The starting design is a nanobody of 123 residues, set against a bacterial DUF7689 domain-containing protein.

Target: MESLVEVFGGLDYEPCGNNGLESGFEKIALYERDGRFEHAALQTSTGRWRSKMGEGPVIEHPSPESLADGMYGNPTILMRRRRG

Starting design: QVQLQESGGGLVQAGGSLRLSCTASGRTSGLIAAGWFRQAPGKEREFVATVVLAVGITDYADSVKGRFTISRDNAKNTVYLQMNSLKPEDTAVYYCAASLYLDALRPSDFAYWGQGTQVTVSS

Backbone model:
Amino acid sequence: MESLVEVFGGLDYEPCGNNGLESGFEKIALYERDGRFEHAALQTSTGRWRSKMGEGPVIEHPSPESLADGMYGNPTILMRRRRG
Amino acid sequence: QVQLQESGGGLVQAGGSLRLSCTASGRTSGLIAAGWFRQAPGKEREFVATVVLAVGITDYADSVKGRFTISRDNAKNTVYLQMNSLKPEDTAVYYCAASLYLDALRPSDFAYWGQGTQVTVSS
Repeated sequence: MESLVEVFGGLDYEPCGNNGLESGFEKIALYERDGRFEHAALQTSTGRWRSKMGEGPVIEHPSPESLADGMYGNPTILMRRRRG
Repeated sequence: QVQLQESGGGLVQAGGSLRLSCTASGRTSGLIAAGWFRQAPGKEREFVATVVLAVGITDYADSVKGRFTISRDNAKNTVYLQMNSLKPEDTAVYYCAASLYLDALRPSDFAYWGQGTQVTVSS
């Protein structure tokens, strides 16, 4: 299974250092557990984040860190791509 | 460079179910999200559902939550809309759409569109 870092890298996302809204960019946060990246949160247009909870619901949360230290690990990589 | 083809529309009684399919062909490797919109006569095209293809993060219009489910089969370049508990108000042409962007909700966020498939829900 290809890691989410590789997946989004292949879609021209690049690492970035901040989880705030940046005009002209879209962002995703990748969660690391045991050296693997198998979970992500999507930044919405309001600066909040959306995650798929395994087979459960999609939830909206205020930051990648609000799901830290859970079953999906910690949000250690942020990636962005220019919109347009 | 991307063609979208819907199927699965038709006539169904209220309370019934339909499953729509949308298959993408062409240069699909850059697609990030796919979704469904619908348009009833005399109304604006409205958002129904989206899915981020790589990670399965979905969003739904309030009017369809709990009744419709969007899913994808990336190996087949296909996105589905399972429509349950259909109401006459769901009658519309349903359009598949695909986006190059992560947070895509408005029609202008979608670069590629299908021709539409008619769904008619009789009372």

Numbering runs sequentially along each chain, with no antibody scheme. All structures and outcomes here are model-based predictions, and none has been checked by experiment.

The nanobody uses all three binding loops. In CDR1, Ile32 rests on the target's Tyr13. In CDR2, Ala54 and Val55 meet the target's helical Phe8, with Val55 also reaching Leu4. Ile57 lies across the target's strand residues Leu42, Arg50, Ser51 and Lys52, and the binder's Asp59 forms a salt bridge with Arg50.

In CDR3, Tyr101 lies against the target's Glu26, Arg83 and Gly84, while Leu102 sits among its Tyr13, Glu26, Ile28 and Leu42. The backbone of this loop hydrogen-bonds to the target's Arg81 and Glu26, Asp103 bonds to the backbone of the target's Ser45, and Asp109 pairs with Arg83.

The first variant has glutamate in place of the binder's Asp103. On this prediction, the mutation would make binding stronger. Glutamate keeps the charge and the hydrogen bond to the target's Ser45 backbone, and it now also packs against Thr44 and Ser45. Its own backbone bonds to the target's Arg83, where the aspartate's bonded to Glu26. The extra carbon probably lets the side chain settle along this loop. This variant becomes the working design.

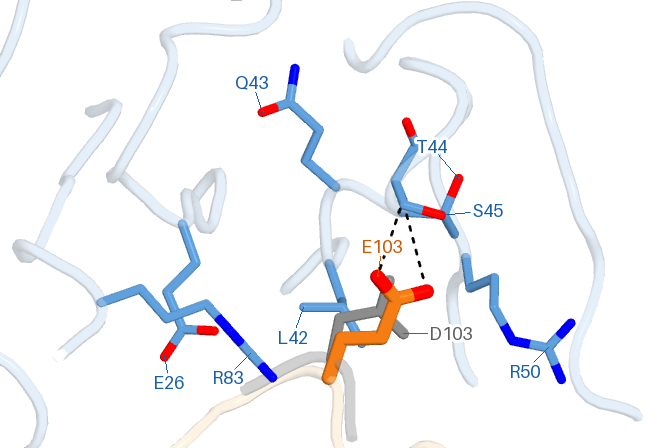
Glutamate in place of Asp103 near the target's Thr44, Ser45 and Arg83, with the old side chain in gray, the new one in orange and target residues in blue. Dashes in these pictures mark polar contacts in a single prediction; the description keeps to bonds found in a majority of the models.

Next come leucine in place of Ile32, aspartate in place of Ile57 and serine in place of Tyr101. The predicted result is a large setback. The variant has no reliable placement on the target, so its contacts cannot be read. Ile57 had covered the target's Leu42, Arg50 and Ser51, and Tyr101 its Arg83 and Gly84. Small polar replacements plausibly give up that packing, though the three mutations cannot be judged separately.

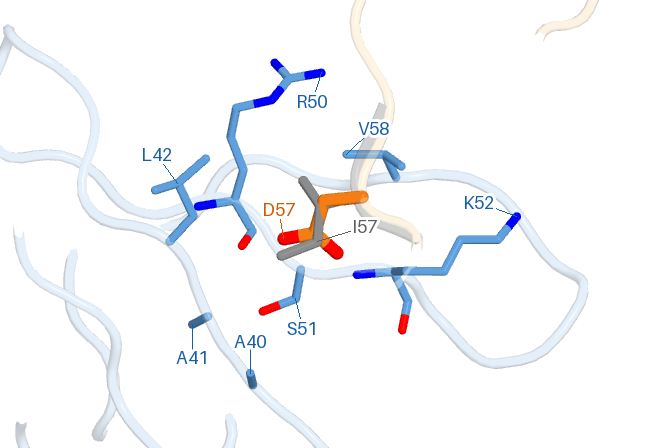
Aspartate in place of Ile57, laid onto the earlier pose beside the target's Leu42, Arg50 and Ser51.

With valine in place of Ile57, lysine in place of Tyr101 and phenylalanine in place of Leu102, the predicted bond with the target is far weaker than in the working design. Again no dependable pose emerges. Valine shortens the side chain over the target's Leu42, lysine brings positive charge near its Arg83, and phenylalanine adds bulk by its Tyr13 and Ile28. Any of these could contribute.

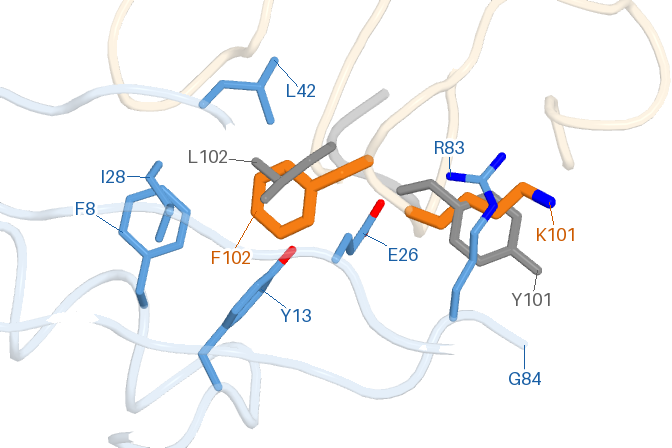
Phenylalanine in place of Leu102 and lysine in place of Tyr101, laid onto the earlier pose near the target's Tyr13, Ile28 and Arg83.

Aspartate in place of Gly30, in CDR1, is predicted to strengthen binding. Both residues only graze the target's Leu11, so the contacts do not explain the gain. Glycine allows unusual backbone freedom, and giving this position a side chain may steady the loop. Asp30 joins the working design.

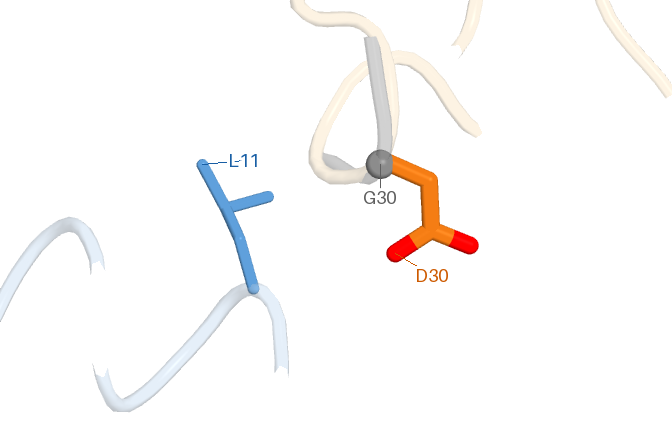
Aspartate in place of Gly30, with the target's Leu11.

The summary for valine in place of Ile32, serine in place of Ala33 and leucine in place of Arg106 is a predicted improvement. The smaller Val32 stays on the target's Leu11 but gives up the contact isoleucine had with Tyr13. Binder positions 33 and 106 make no lasting contact with the target before or after. The benefit may be indirect, through loop shape or overall charge, and no single mutation can claim it. All three are carried forward.

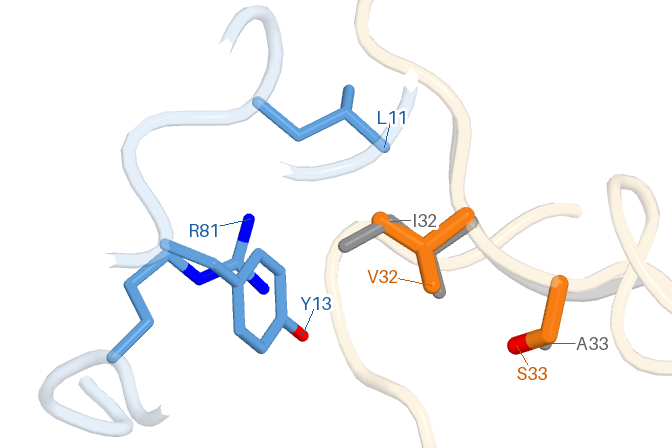
Valine in place of Ile32 and serine in place of Ala33, with the target's Leu11, Tyr13 and Arg81.

In the variant with tyrosine in place of Gly56, the modelled bond with the target is weaker than in the working design. The ring merely brushes the target's Lys52, as glycine did. Elsewhere, the binder's Val55 picks up the target's Phe37 and Ile57 picks up Ala40, while Glu103 gains a salt bridge to Arg50 but loses a hydrogen bond to Ser45. The bulky residue seems to shift the interface without finding a useful contact of its own. Gly56 stays.

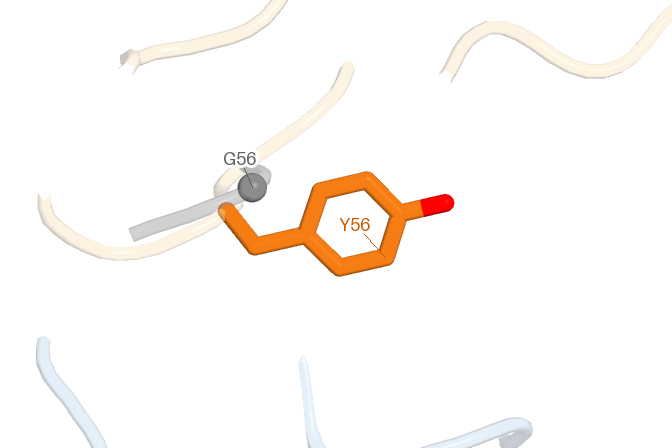
Tyrosine in place of Gly56, with no target residue close enough to be drawn.

On this prediction, glycine in place of Ser29 would leave binding about the same. Either residue makes only glancing contact with the target's Leu11, which suggests that the serine hydroxyl does little at the interface. The working design keeps Ser29.

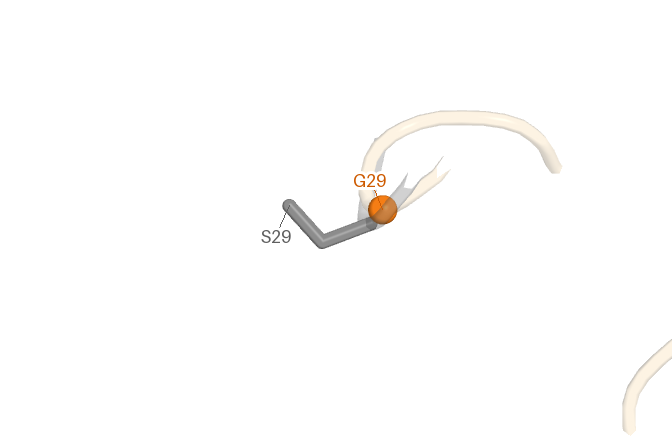
Glycine in place of Ser29, with no target residue near enough to show.

Alanine in place of Gly56 comes out as a neutral change in the model. It too just skims the target's Lys52. This turn of CDR2 apparently has room for a methyl group but gains nothing from it, so the trouble with tyrosine more likely came from its size than from the loss of glycine. The mutation is not kept.

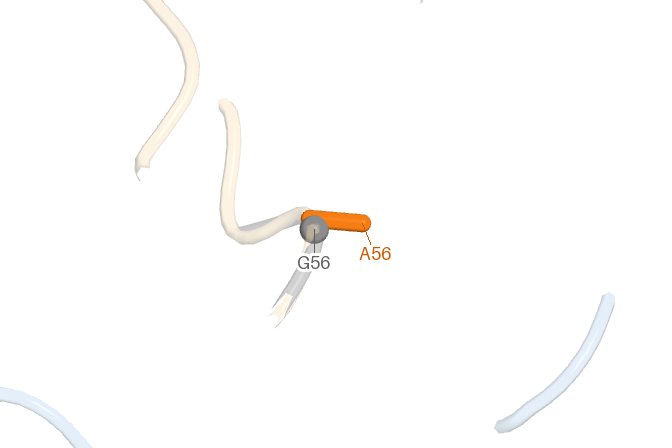
Alanine in place of Gly56, with no target residue within drawing range.

With isoleucine in place of Val55, threonine in place of Ile57 and isoleucine in place of Thr58, the computed bond is much weaker than in the working design. Ile55 keeps valine's contacts with the target's Leu4, Phe8 and Ala40, and binder position 58 remains on the fringe. The clearest difference is at position 57, where threonine holds on to the target's Leu42 and reaches Val58 but lets go of Ala41, Arg50 and Ser51. A shorter, more polar side chain may cover these strands poorly, although the other mutations could share the blame.

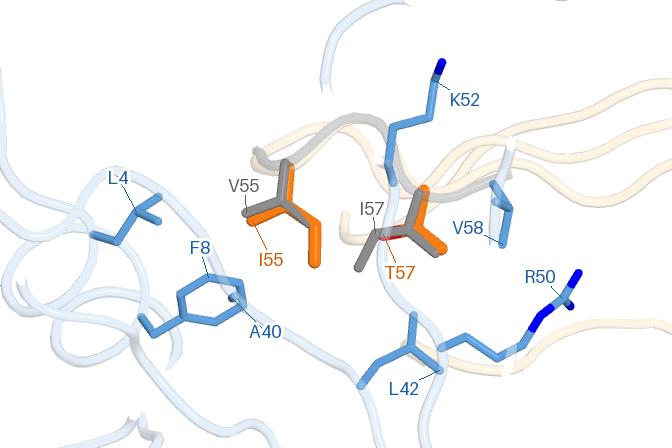
Threonine in place of Ile57 and isoleucine in place of Val55, with the target's Leu4, Phe8, Leu42 and Arg50.

Aspartate in place of Tyr101 would, by the model's account, make binding far weaker. Tyrosine spreads its ring against the target's Glu26, Arg83 and Gly84, whereas the aspartate variant finds no convincing pose. An acid might look like a partner for Arg83, but it lacks the ring's broad surface and would also sit near the negatively charged Glu26.

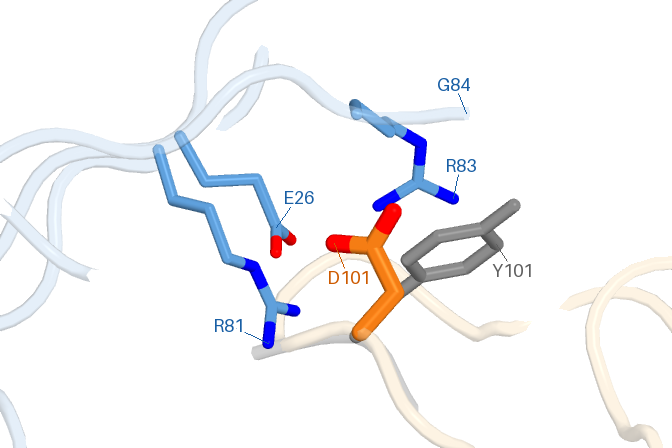
Aspartate in place of Tyr101, laid onto the earlier pose by the target's Glu26, Arg83 and Gly84.

For arginine in place of Tyr101, the predicted verdict is a major setback. Arginine still lies against the target's Arg83 and hydrogen-bonds to the Gly84 backbone, but it no longer packs on Glu26. The binder's Leu102 trades the target's Tyr13 for Leu42, Glu103 loses a hydrogen bond to Ser45, and Asp109 loses its salt bridge to Arg83. With both charges faring badly, the likely lesson is that the flat, uncharged ring helps seat the whole of CDR3.

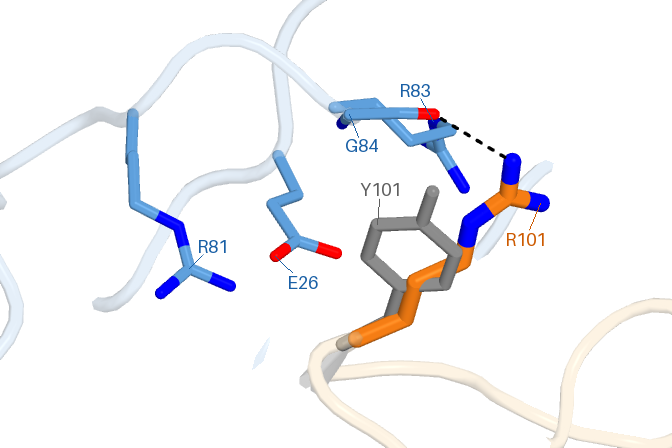
Arginine in place of Tyr101, with the target's Glu26, Arg81, Arg83 and Gly84.

The following variant restores three starting residues: glycine in place of Asp30, isoleucine in place of Val32 and aspartate in place of Glu103. Its predicted bond with the target is far weaker than the working design's. Gly30 still grazes the target's Leu11, and Ile32 regains Tyr13. Asp103 keeps its backbone bonds to the target's Glu26 and Arg83 and, along with Leu102, picks up Leu42, but it loses the packing on Thr44 and Ser45 and the hydrogen bonds to Ser45. That fits the earlier gain from glutamate's reach, though this drop belongs to the three mutations together.

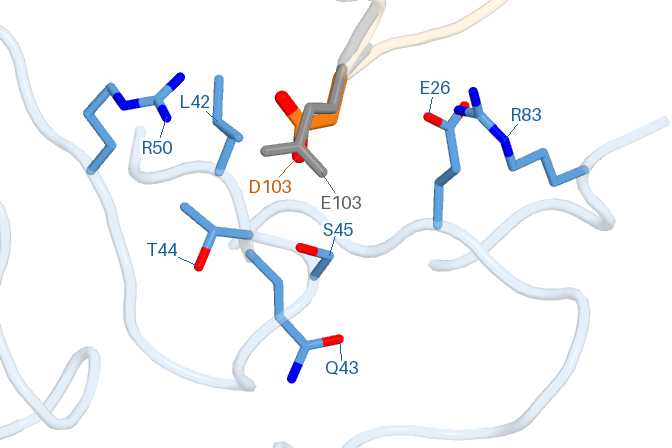
Aspartate in place of Glu103, with the target's Leu42, Thr44, Ser45 and Arg83.

On this prediction, glutamate in place of Tyr101 would weaken binding greatly. The model cannot place the variant with confidence. Glutamate is longer than aspartate, but the extra reach evidently does not replace a ring lying against the target's Glu26, Arg83 and Gly84.

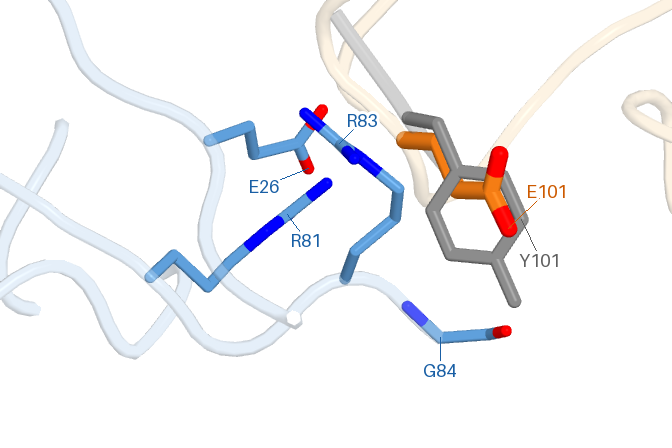
Glutamate in place of Tyr101, laid onto the earlier pose near the target's Glu26, Arg83 and Gly84.

Phenylalanine in place of Leu102, this time alone, amounts to a large predicted setback. It retains leucine's packing on the target's Tyr13, Glu26 and Ile28 and the backbone bond to Glu26, and it adds Lys27 and Leu42. CDR2 shifts too: the binder's Val52 meets the target's Leu42, Ile57 reaches Lys52 and Val58, and Val55 leaves Ala40. The added contacts do not explain the loss. Perhaps the rigid ring overfills a hollow that suits leucine, making the rest of the binder adjust.

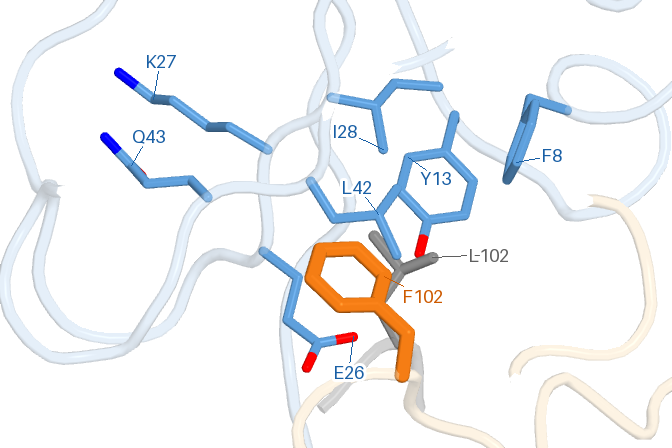
Phenylalanine in place of Leu102, among the target's Tyr13, Glu26, Lys27, Ile28 and Leu42.

In the variant with proline in place of Ile57, the expected bond is much weaker than in the working design. Isoleucine spans the target's Ala41, Leu42, Arg50 and Ser51, while the proline variant yields no trustworthy pose. Proline has less reach and constrains the backbone, so it may spoil both the packing and the shape of CDR2.

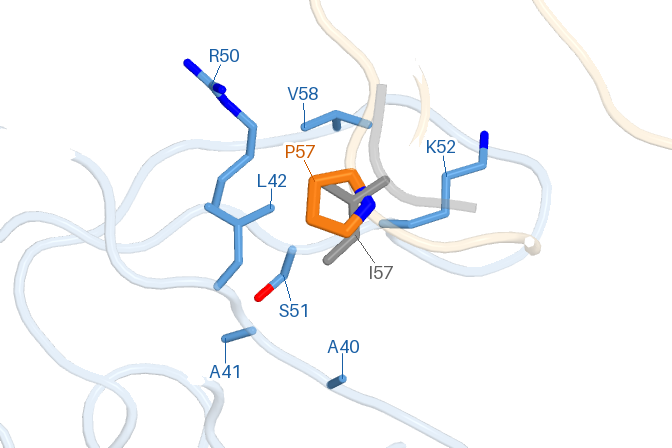
Proline in place of Ile57, laid onto the earlier pose beside the target's Ala41, Leu42, Arg50 and Ser51.

Phenylalanine in place of Glu103 is predicted to make binding far weaker, and the variant's position on the target becomes uncertain. Glutamate packs against the target's Thr44 and Ser45 and hydrogen-bonds to Ser45. A phenyl ring cannot make those side-chain bonds, and its bulk probably suits this polar edge poorly.

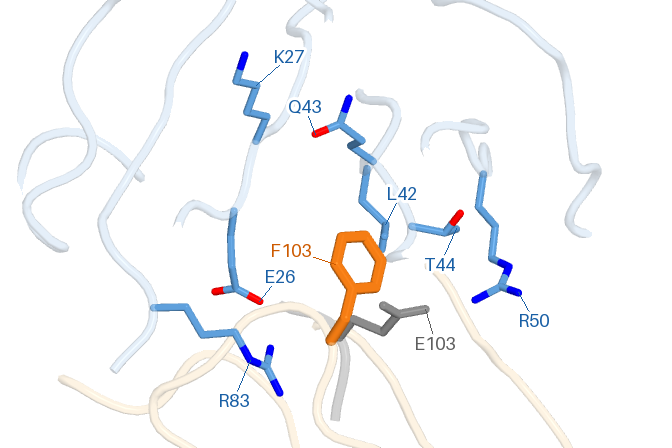
Phenylalanine in place of Glu103, laid onto the earlier pose near the target's Glu26, Thr44 and Arg83.

The summary for serine in place of Asp30 is a neutral change, as modelled. Serine brushes the target's Leu11 just as aspartate does. The earlier gain at this position therefore seems not to need a negative charge, and a small polar side chain may be enough. The working design keeps Asp30.

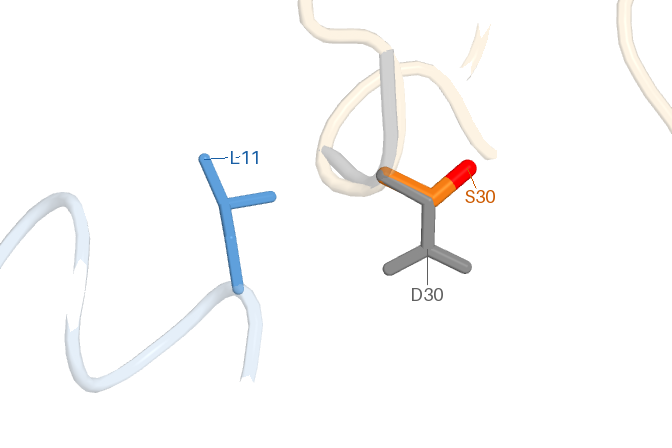
Serine in place of Asp30, with the target's Leu11.

With serine in place of Gly56, lysine in place of Asp59 and threonine in place of Leu102, the predicted bond is far weaker than in the working design. There is no reliable pose to inspect. Lysine puts a positive charge where aspartate paired with the target's Arg50, and threonine offers less nonpolar surface to its Tyr13 and Ile28. Both are plausible causes, but neither is separated from the other or from Ser56.

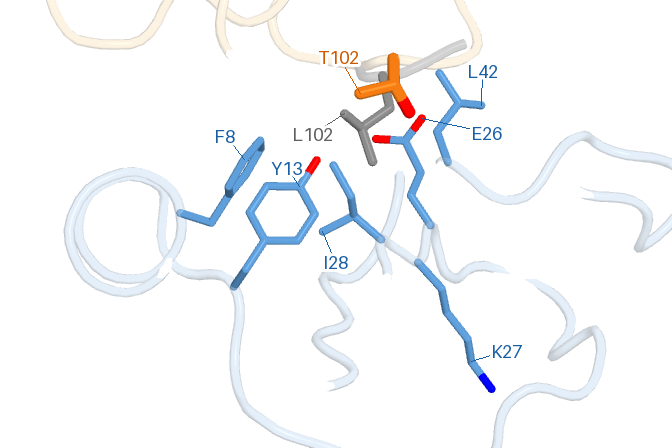
Threonine in place of Leu102, laid onto the earlier pose among the target's Tyr13, Glu26 and Ile28.

On this prediction, tyrosine in place of Val55 would make binding much weaker. Tyrosine keeps the target's Leu4 and Ala40, packs against His39, and hydrogen-bonds to His39 and the Ala40 backbone, but it loses Phe8. The binder's Leu102 also moves from the target's Ile28 to Leu42, while Val52 gains Leu42 and Ile57 gains Val58. The new polar bonds apparently do not repay the loss of a compact nonpolar fit against the helix.

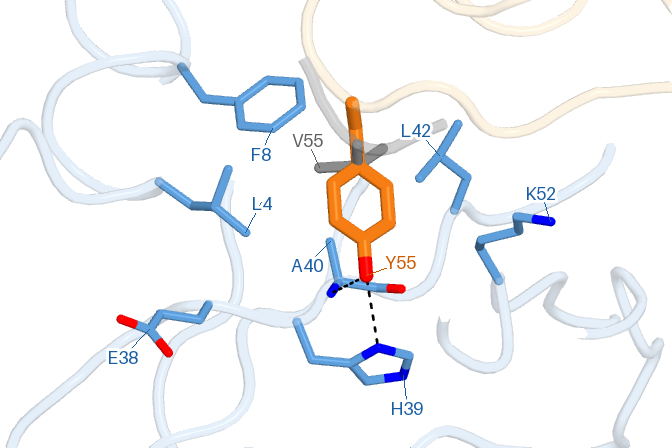
Tyrosine in place of Val55, with the target's Leu4, Phe8, His39 and Ala40.

The best design overall carries aspartate in place of Gly30, valine in place of Ile32, serine in place of Ala33, glutamate in place of Asp103 and leucine in place of Arg106. It is predicted to bind far better than the starting design, with moderate confidence in the modelled interface.

Final design: QVQLQESGGGLVQAGGSLRLSCTASGRTSDLVSAGWFRQAPGKEREFVATVVLAVGITDYADSVKGRFTISRDNAKNTVYLQMNSLKPEDTAVYYCAASLYLEALLPSDFAYWGQGTQVTVSS

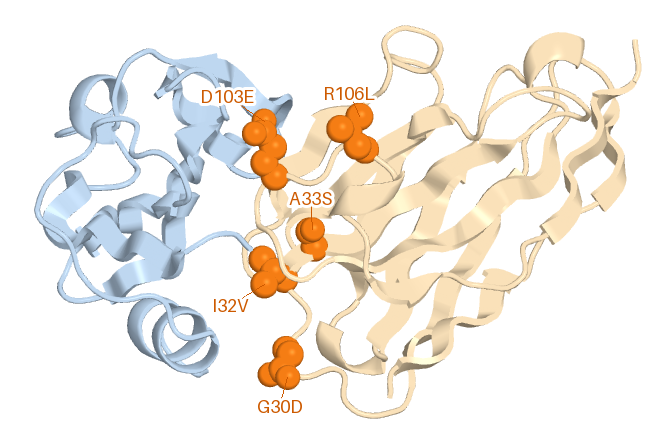
The whole final complex, with the target in pale blue, the binder in pale orange and the side chains that differ from the start as orange spheres.

Against this target, the predictions favor a CDR3 with tyrosine at 101 against the target's Glu26, Arg83 and Gly84, leucine at 102 by its Tyr13 and Ile28, and glutamate at 103, long enough to lie along Thr44 and bond with Ser45. In CDR2 they favor compact, nonpolar valine at 55 on the target's Leu4, Phe8 and Ala40, and isoleucine at 57 across the strands bearing Leu42 and Arg50. The binder's Asp59 and Asp109 supply salt bridges to Arg50 and Arg83, although neither was changed on its own.

At the edges, the predictions favor aspartate or serine over glycine at binder position 30, and glycine or alanine at 56. Val32, resting on the target's Leu11, is supported only as a group with Ser33 and Leu106. They argue against a charge at 101, proline at 57, and aromatic rings at 55, 56, 102 or 103, even where a ring brings new contacts.